# A nanobody against an iron-sulfur flavoprotein

The surface this nanobody covers on its target, an iron-sulfur flavoprotein from Pyrodictiaceae, is built from strands, helices and loops. It is rich in charged side chains, with aromatic and aliphatic ones among them.

Target sequence: MGSVKVLGVNGSPRKYGNTFKMLWLALRGADDLGAETRLIHLYDYHLEPCMACYSDNLYECHFPKACPLYERGDKFRELAEAVLWADAIVFATPVYWFMASGKLKTFIDRLTALENMIYHTGRSLLDGKVAGVIAAGEEAGAANALSWMLLTLNMMGFHVPAWGAAYYHGRGDVLENEQATLDAYNVGVAVVRLVKALRGEHAGSEPWYRLDVRERVADLVEELRKIAEEEKEKARETRPWLL

Starting nanobody: QVQLQESGGGLVQAGGSLRLSCAASGGTFSINSLAWFRQAPGKAREFAAGIRLVTGDTDYEDSVKGRFTISRDNAKNTMYLQMNSLKPEDTAVYYCAASNVVIPPEEFRPEDADYWGKGTQVTVSS

Modelled complex:
């Protein structure tokens, strides 16, 4: 059995904010368990809203058939291939108006092409995958965004582990919140453990939520401060009006 | 910080072989596409070979097809370029390039690279 493949999906336009930071920590939690990890930032891709082709013809929308939107430069195919690579996906979103970002919602709508394969071949292309979820906001709504993501991903056929969800409500830097950073790291642990359990691999008697990694997470937080500052400096070149 | 380091260049006679390596370090889970570019004296940097990491799909510049093979170590973020049947026109500095974005290998251009190696010289004598 190969290493567990974990994909992080950043639903924020910011590569230096709390959403990114929590996702990064989750991926390091997965990596610390020997997973192969990859990260995509949805805002780096042109991604168009779904055209509802399925509603007009039940058999129109399927994968890998070319979606008409690809002719407009839409990059869903590239993102779908990353999804297919993964055994587990950690979805991370900022809280925009009590919900996921529009970009993440659009991506999830477009995953219909993969899920819909249950009607074409008898098996969804999402079948057997594990999901973790992260939401970060300044005020209220992170729990609402998480609840929606958990319901939606479960109904799309993802397995969702215990402690596979983490959130942060705060105006400050999430890196100052030990519990939020520990929770985020543990989302990565949880998704890897569930993939291994579904493969029939021995998980031992270790707890699914690890309290024993506080010093490890503190070290990772210090590394992440530098990474986030570098990303923020890059953003001054592309988003100078904001910084 | 992602860093890319090439190795394996050198001087070789026409018809010979070389194997280039590109080792990536520092936050490598953000890398989703890898390619080799080459720059002959007095010329622009040109695509030679590329690989999309999530699928393993590869593409090659026409003049190297059948002679060059790009591959990746499954356990590492290390890319290789096996260069066989080398010709004097293959003489160039070879650069490893990486992108944070999933890019089809046939579409990977120099401006799409987020990271570059320092390059390794390949010289093919006649």
């Amino acid at each position: 059995m190969g290493s567990v493949k974990v994909l992080g999906v950043n639903g924020s336009p910011r590569k230096y904010g709390n959403t990114f930071k929590m996702l990064w920590l989750a991926l390091r939690g997965a990596d610390d368990l020997g997973a192969e990890t990859r990260l995509i930032h949805l805002y780096d891709y042109h991604l168009e809203p779904c055209m509802a082709c399925y509603s007009d013809n039940l058999y129109e929308c399927h994968f890998p058939k070319a979606c008409p939107l690809y002719e407009r430069g839409d990059k869903f195919r590239e993102l779908a291939e990353a999804v297919l690579w993964a055994d587990a996906i950690v979805f991370a979103t900022p809280v925009y108006w009590f919900m996921a970002s529009g970009k993440l919602k659009t991506f999830i709508d477009r995953l219909t092409a993969l899920e819909n394969m249950i009607y074409h071949t008898g098996r969804s292309l999402l079948d057997g995958k594990v999901a973790g979820v992260i939401a970060a906001g300044e005020e209220a709504g992170a729990a609402n965004a998480l609840s929606w993501m958990l319901l939606t991903l479960n109904m799309m056929g993802f397995h969702v582990p215990a402690w596979g969800a983490a959130y942060y409500h705060g105006r400050g830097d999430v890196l100052e919140n030990e519990q939020a950073t520990l929770d985020a790291y543990n989302v990565g642990v949880a998704v890897v453990r569930l993939v291994k359990a579904l493969r029939g691999e021995h998980a031992g008697s270790e707890p699914w939520y690890r309290l024993d990694v506080r010093e490890r997470v503190a070290d990772l937080v210090e590394e992440l401060r530098k990474i986030a500052e570098e990303e923020k400096e890059k953003a001054r070149e592309t988003r100078p009006w904001l910084l | 910080q992602v860093q890319l380091q090439e190795s394996g260049g050198g001087l070789v006679q026409a018809g010979g072989s070389l194997r280039l390596s590109c080792a990536a370090s520092g936050g490598t889970f953000s890398i989703n596409s890898l390619a080799w570019f080459r720059q002959a004296p007095g010329k622009a940097r040109e695509f030679a070979a590329g690989i999309r990491l999530v699928t393993g799909d590869t593409d090659y510049e026409d003049s190297v097809k059948g002679r060059f093979t790009i591959s990746r170590d499954n356990a590492k973020n290390t890319m290789y370029l096996q260069m066989n049947s080398l010709k004097p026109e293959d003489t160039a500095v070879y650069y490893c390039a990486a992108s944070n974005v999933v890019i089809p290998p046939e579409e990977f251009r120099p401006e799409d690279a987020d990271y570059w190696g320092k390059g390794t010289q390949v010289t093919v004598s006649s």

Every structure and binding outcome here comes from computation, and none from experiment. Residues are numbered sequentially along each chain, without an antibody numbering scheme. Each round makes substitutions in the current lead, the best design so far, and is compared with it.

## CDR1 and CDR3

Problem: Round 1 puts valine in place of the nanobody's Ser30, in CDR1, and phenylalanine in place of Val101, in CDR3. What happens?

Solution: Computed binding goes down sharply. Ser30 only grazes the target's Leu39, while Val101 rests against its Asp44 and Tyr45. The variant has no reliable modelled pose. A rigid ring may fit poorly at 101, but either substitution could be responsible.

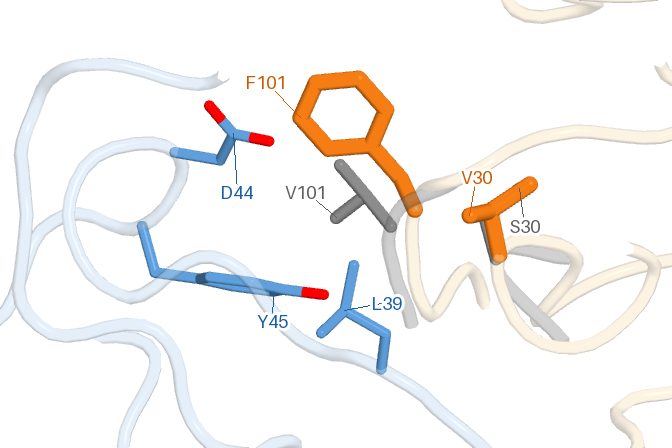
Phenylalanine for Val101 and valine for Ser30 near target Leu39, Asp44 and Tyr45, with old side chains gray, new ones orange and target residues blue. Only one of the repeated predictions is pictured each time, with dashes for its possible hydrogen bonds; the text counts only contacts that most of the models share.

Problem: What follows in round 2, with arginine in place of Phe29 in CDR1 and leucine in place of Val102 in CDR3?

Solution: The pair is predicted to weaken binding greatly, and no dependable pose emerges. Phe29 lies against the target's Trp24, Leu27, Arg28, Thr37 and Leu39, sharing a backbone hydrogen bond with Leu39. Val102 touches target Glu78 and hydrogen-bonds through its backbone to Tyr45. Putting a positive charge into a largely hydrophobic patch beside Arg28 is a plausible cause, though leucine may contribute.

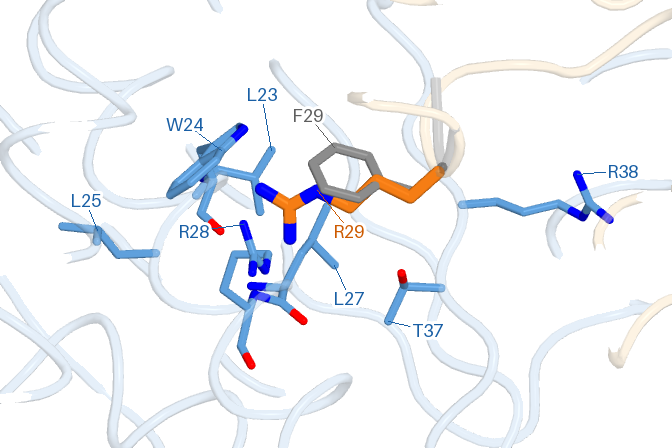
Arginine for Phe29, laid onto the earlier pose, near target Trp24, Leu27 and Arg28.

Problem: Round 3 tries isoleucine in place of Val102. How does it fare?

Solution: Predicted affinity increases, and this becomes the current lead. Isoleucine keeps the Glu78 contact and the backbone bond to Tyr45, and now also presses against the target's Ile40 and Tyr45. It branches like valine but is a carbon longer, so it probably fills spare hydrophobic room. Elsewhere, the nanobody's Gln1 leaves target Glu230.

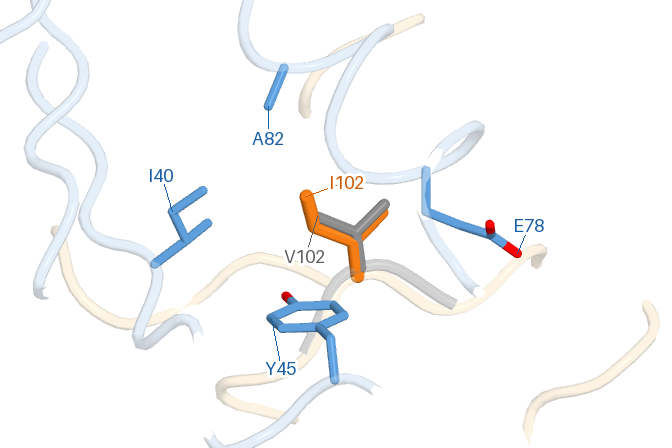
Isoleucine for Val102 among target Ile40, Tyr45, Glu78 and Ala82.

## CDR2 and CDR3

Problem: In round 4, what does isoleucine in place of Val54, in CDR2, do?

Solution: Computed binding stays about level, so valine remains. Both side chains sit against the target's Ala82 and Trp85, and isoleucine also reaches Arg38. Gln1 regains Glu230, while the nanobody's framework Asn74 loses a hydrogen bond to target Glu36. These shifts may offset one another.

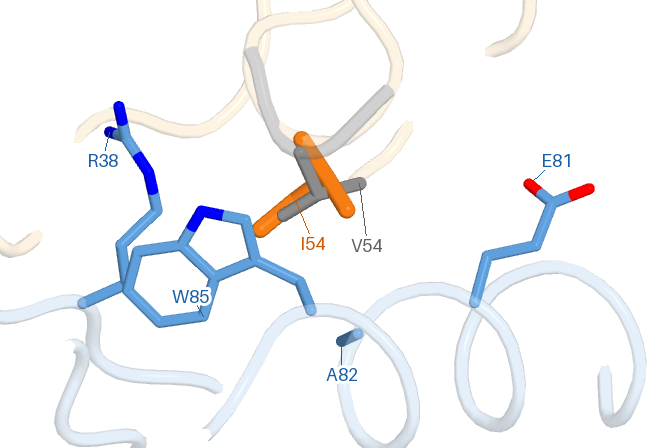
Isoleucine for Val54 beside target Arg38, Glu81, Ala82 and Trp85.

Problem: Round 5 puts serine in place of Asn100 and glycine in place of Tyr115, both in CDR3. What is the effect?

Solution: Predicted affinity hardly moves, and neither is kept. Asn100 only brushes target Tyr45, and serine just skims Asp44 and Tyr45. Tyr115's faint contact with target Lys234 disappears with glycine. Neither original side chain seems to contribute much here.

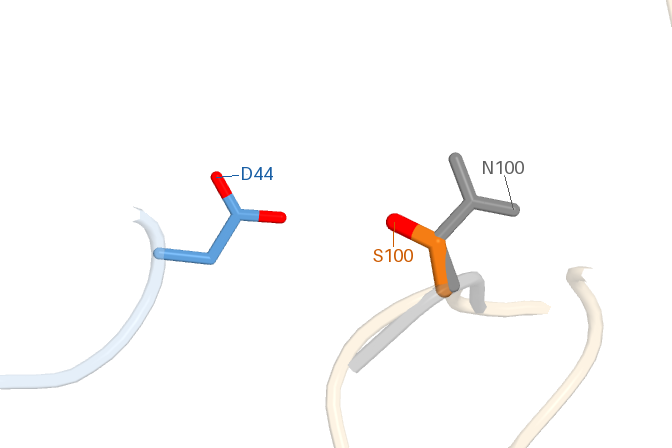
Serine for Asn100 near target Asp44.

Problem: What about round 6, with glutamate in place of Leu53 in CDR2 and asparagine in place of Ile102?

Solution: Computed binding drops steeply, leaving no trustworthy pose. Leu53 leans on target Arg38, so glutamate might seem a natural partner. Yet both substitutions trade nonpolar packing for polar groups that are costly to bury, and asparagine probably cannot replace isoleucine against Ile40 and Tyr45. Their separate effects are unknown.

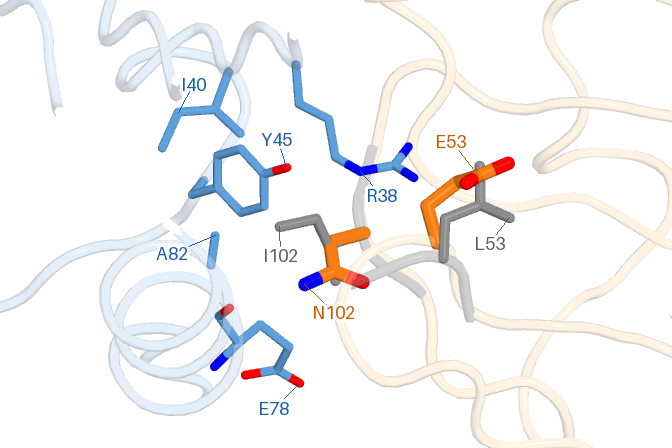
Asparagine for Ile102 and glutamate for Leu53, laid onto the earlier pose, near target Arg38, Ile40, Tyr45 and Glu78.

Problem: Round 7 puts alanine in place of Pro104, in CDR3. Which way does it go?

Solution: Predicted binding is essentially unchanged, and proline stays. Its ring rests on target Glu78, whereas alanine makes no lasting contact, suggesting that this touch is dispensable.

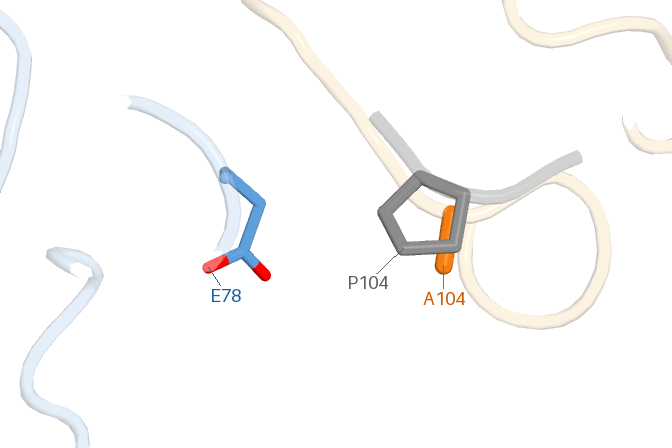
Alanine for Pro104 near target Glu78.

Problem: What results in round 8 from isoleucine in place of Val54 together with tyrosine in place of Val101?

Solution: Predicted affinity decreases sharply. The valines rest on the target's Ala82 and Trp85 and its Asp44 and Tyr45, respectively, but the variant cannot be placed reliably. Since isoleucine at 54 is neutral alone, tyrosine is the likely cause. As in round 1, a ring may be awkward at 101.

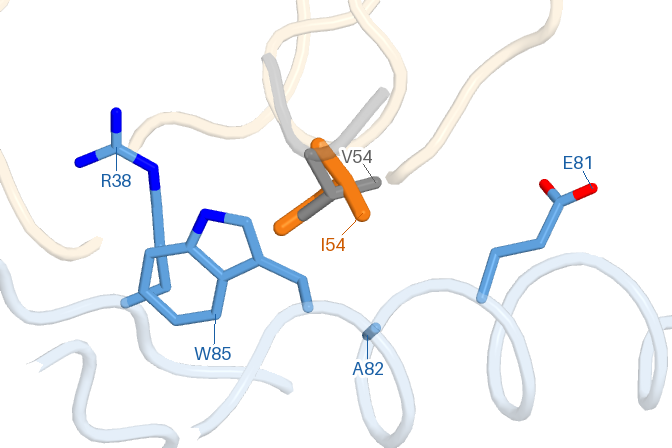
Isoleucine for Val54 near target Arg38, Ala82 and Trp85.

## Around the target's Leu39 and Tyr45

Problem: Round 9 tries tryptophan in place of Asn32, in CDR1. What happens?

Solution: It is predicted to weaken binding substantially. Tryptophan keeps asparagine's hydrogen bond to the backbone of target Leu39 and adds packing on Leu7, Arg38, Leu39, Ile40 and Ala82. However, the nanobody's Val54 loses Ala82, Thr55 loses Glu81, and Asn74 loses Glu36. The large ring seems to wedge its neighbours away, so added contacts can be a poor trade.

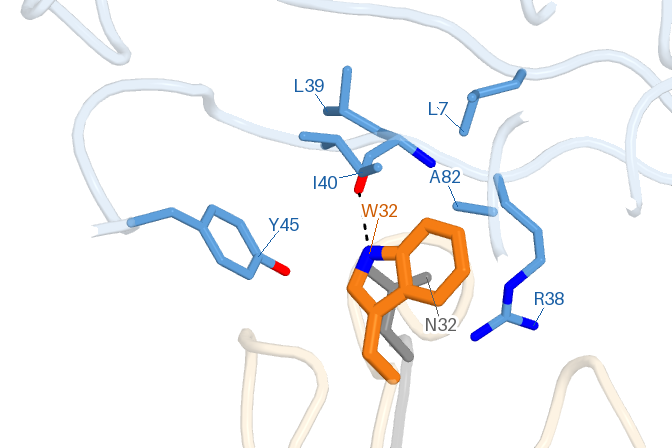
Tryptophan for Asn32 among target Leu7, Arg38, Leu39, Ile40 and Ala82.

Problem: How does round 10 fare, with lysine in place of Thr55 in CDR2 and tyrosine in place of Ile102?

Solution: Computed binding falls far, and the pose becomes uncertain. Thr55 touches target Glu81, which lysine could in principle pair with. Tyrosine may be too bulky for isoleucine's space by Ile40, Tyr45 and Glu78, but neither substitution is tested alone.

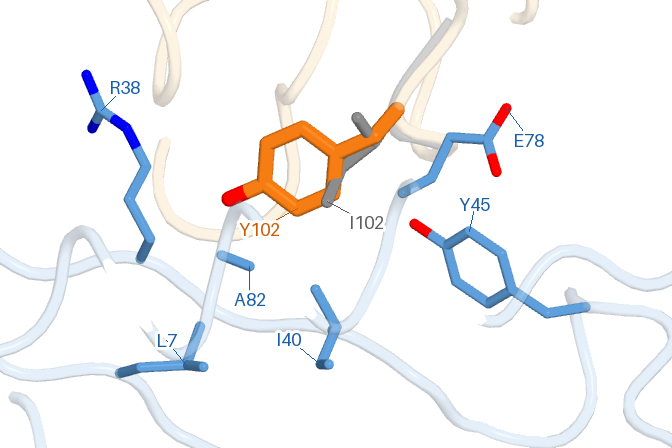
Tyrosine for Ile102 near target Ile40, Tyr45 and Glu78.

Problem: In round 11, what does alanine in place of Val101 do?

Solution: Predicted affinity decreases greatly. Valine covers the target's Asp44 and Tyr45, while alanine scarcely reaches Tyr45. The position apparently needs enough side chain to pack there.

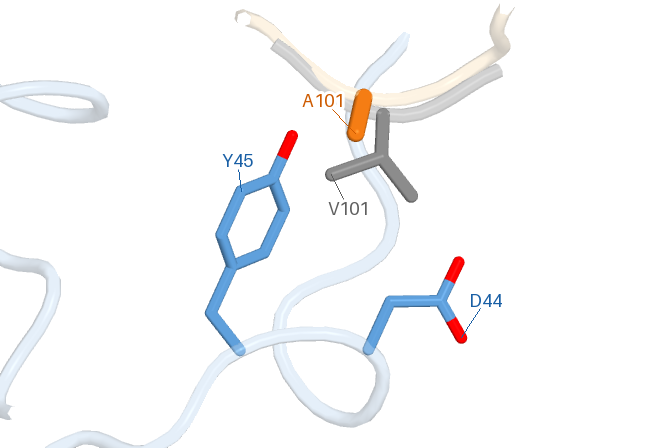
Alanine for Val101 beside target Asp44 and Tyr45.

Problem: And in round 12, what about aspartate in place of Asn32?

Solution: Computed binding goes down heavily, with no convincing pose. Asparagine's amide can donate a hydrogen bond to the backbone of target Leu39. Aspartate has nearly the same shape but cannot donate, and would probably bury a charge.

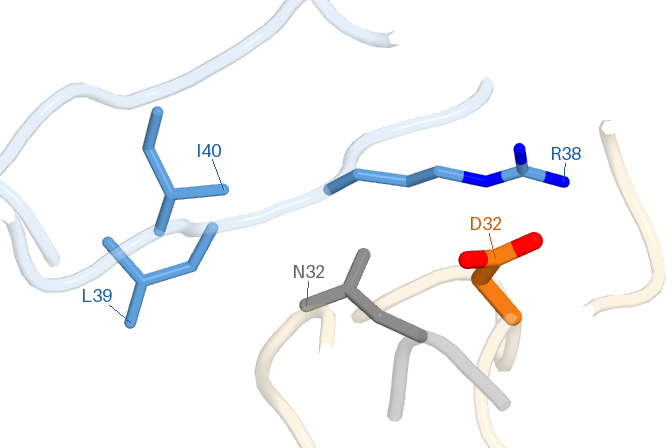
Aspartate for Asn32 near target Arg38, Leu39 and Ile40.

Problem: Round 13 puts glutamine in place of Asn100 and arginine in place of Val101. What follows?

Solution: The pair is predicted to strengthen binding and joins the current lead. Where asparagine only brushes Tyr45, the longer glutamine hydrogen-bonds to target Lys15. Arginine preserves valine's packing on Asp44 and Tyr45, perhaps because its flexible stem adapts where a ring cannot. The nanobody's Gln1 regains Glu230 and Tyr115 hydrogen-bonds to Lys234, although Ile102 stops packing on Tyr45. Neither substitution can take sole credit.

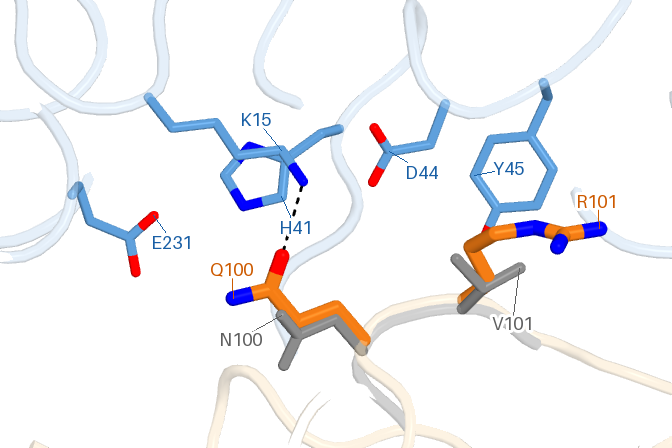
Glutamine for Asn100 and arginine for Val101 near target Lys15, Asp44 and Tyr45.

Problem: What comes of round 14, with leucine in place of Ser30 and tryptophan in place of Ile31, in CDR1?

Solution: Predicted affinity decreases, and both are set aside. Leucine packs on the target's Thr37 and Leu39, beyond serine's light touch, and position 31 keeps its backbone bond to Arg38. The loop appears to shift: the nanobody's Thr28 gains Trp24, Arg28 and Glu223, but Phe29 loses Trp24 and Leu27, and Gln1 loses Glu230. Unseating Phe29 may outweigh the gains.

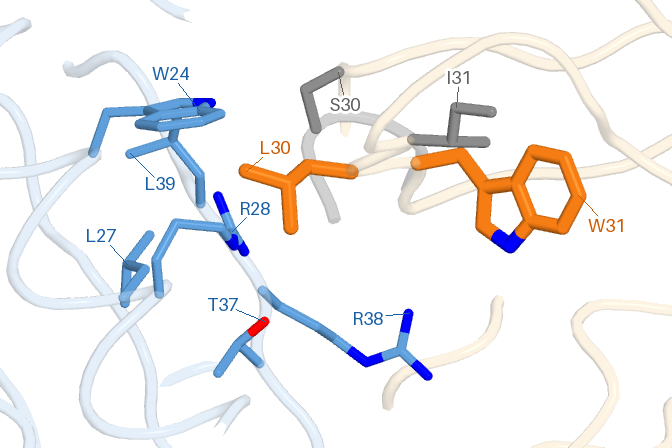
Leucine for Ser30 and tryptophan for Ile31 near target Thr37, Arg38 and Leu39.

## What the target wants

The best design comes from round 13. It carries Gln100, Arg101 and Ile102, has a confidently modelled interface, and is predicted to bind far more strongly than the start.

Final nanobody: QVQLQESGGGLVQAGGSLRLSCAASGGTFSINSLAWFRQAPGKAREFAAGIRLVTGDTDYEDSVKGRFTISRDNAKNTMYLQMNSLKPEDTAVYYCAASQRIIPPEEFRPEDADYWGKGTQVTVSS

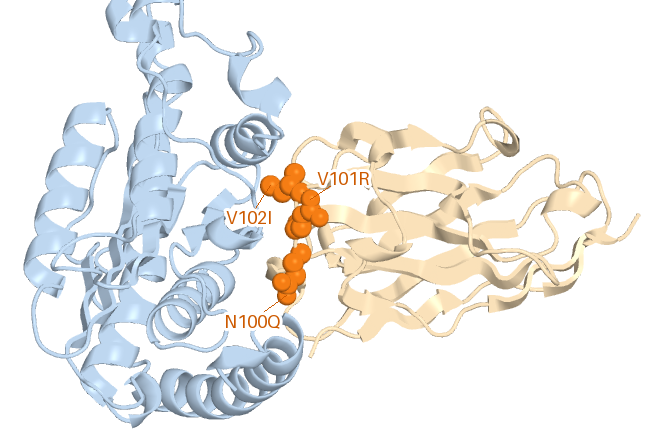
The final complex, with the target pale blue, the nanobody pale orange and the changed side chains as orange spheres.

In CDR1, the predictions favor keeping Phe29 on the target's Trp24 and Leu27 patch, and a compact, neutral hydrogen-bond donor at 32 facing the Leu39 backbone. In CDR3, they favor isoleucine at 102 against target Ile40, and a side chain at 101 that covers Asp44 and Tyr45, best as arginine paired with Gln100 reaching Lys15. CDR2's Val54 rests on Ala82 and Trp85 and tolerates isoleucine, while Arg52 keeps a salt bridge to target Glu81 whose importance is untested.

The predictions argue against tryptophan or aspartate at 32 and alanine at 101. Less firmly, because the evidence comes from paired substitutions, they disfavor rings at 101 or 102, asparagine at 102, and extra CDR1 bulk that displaces Phe29.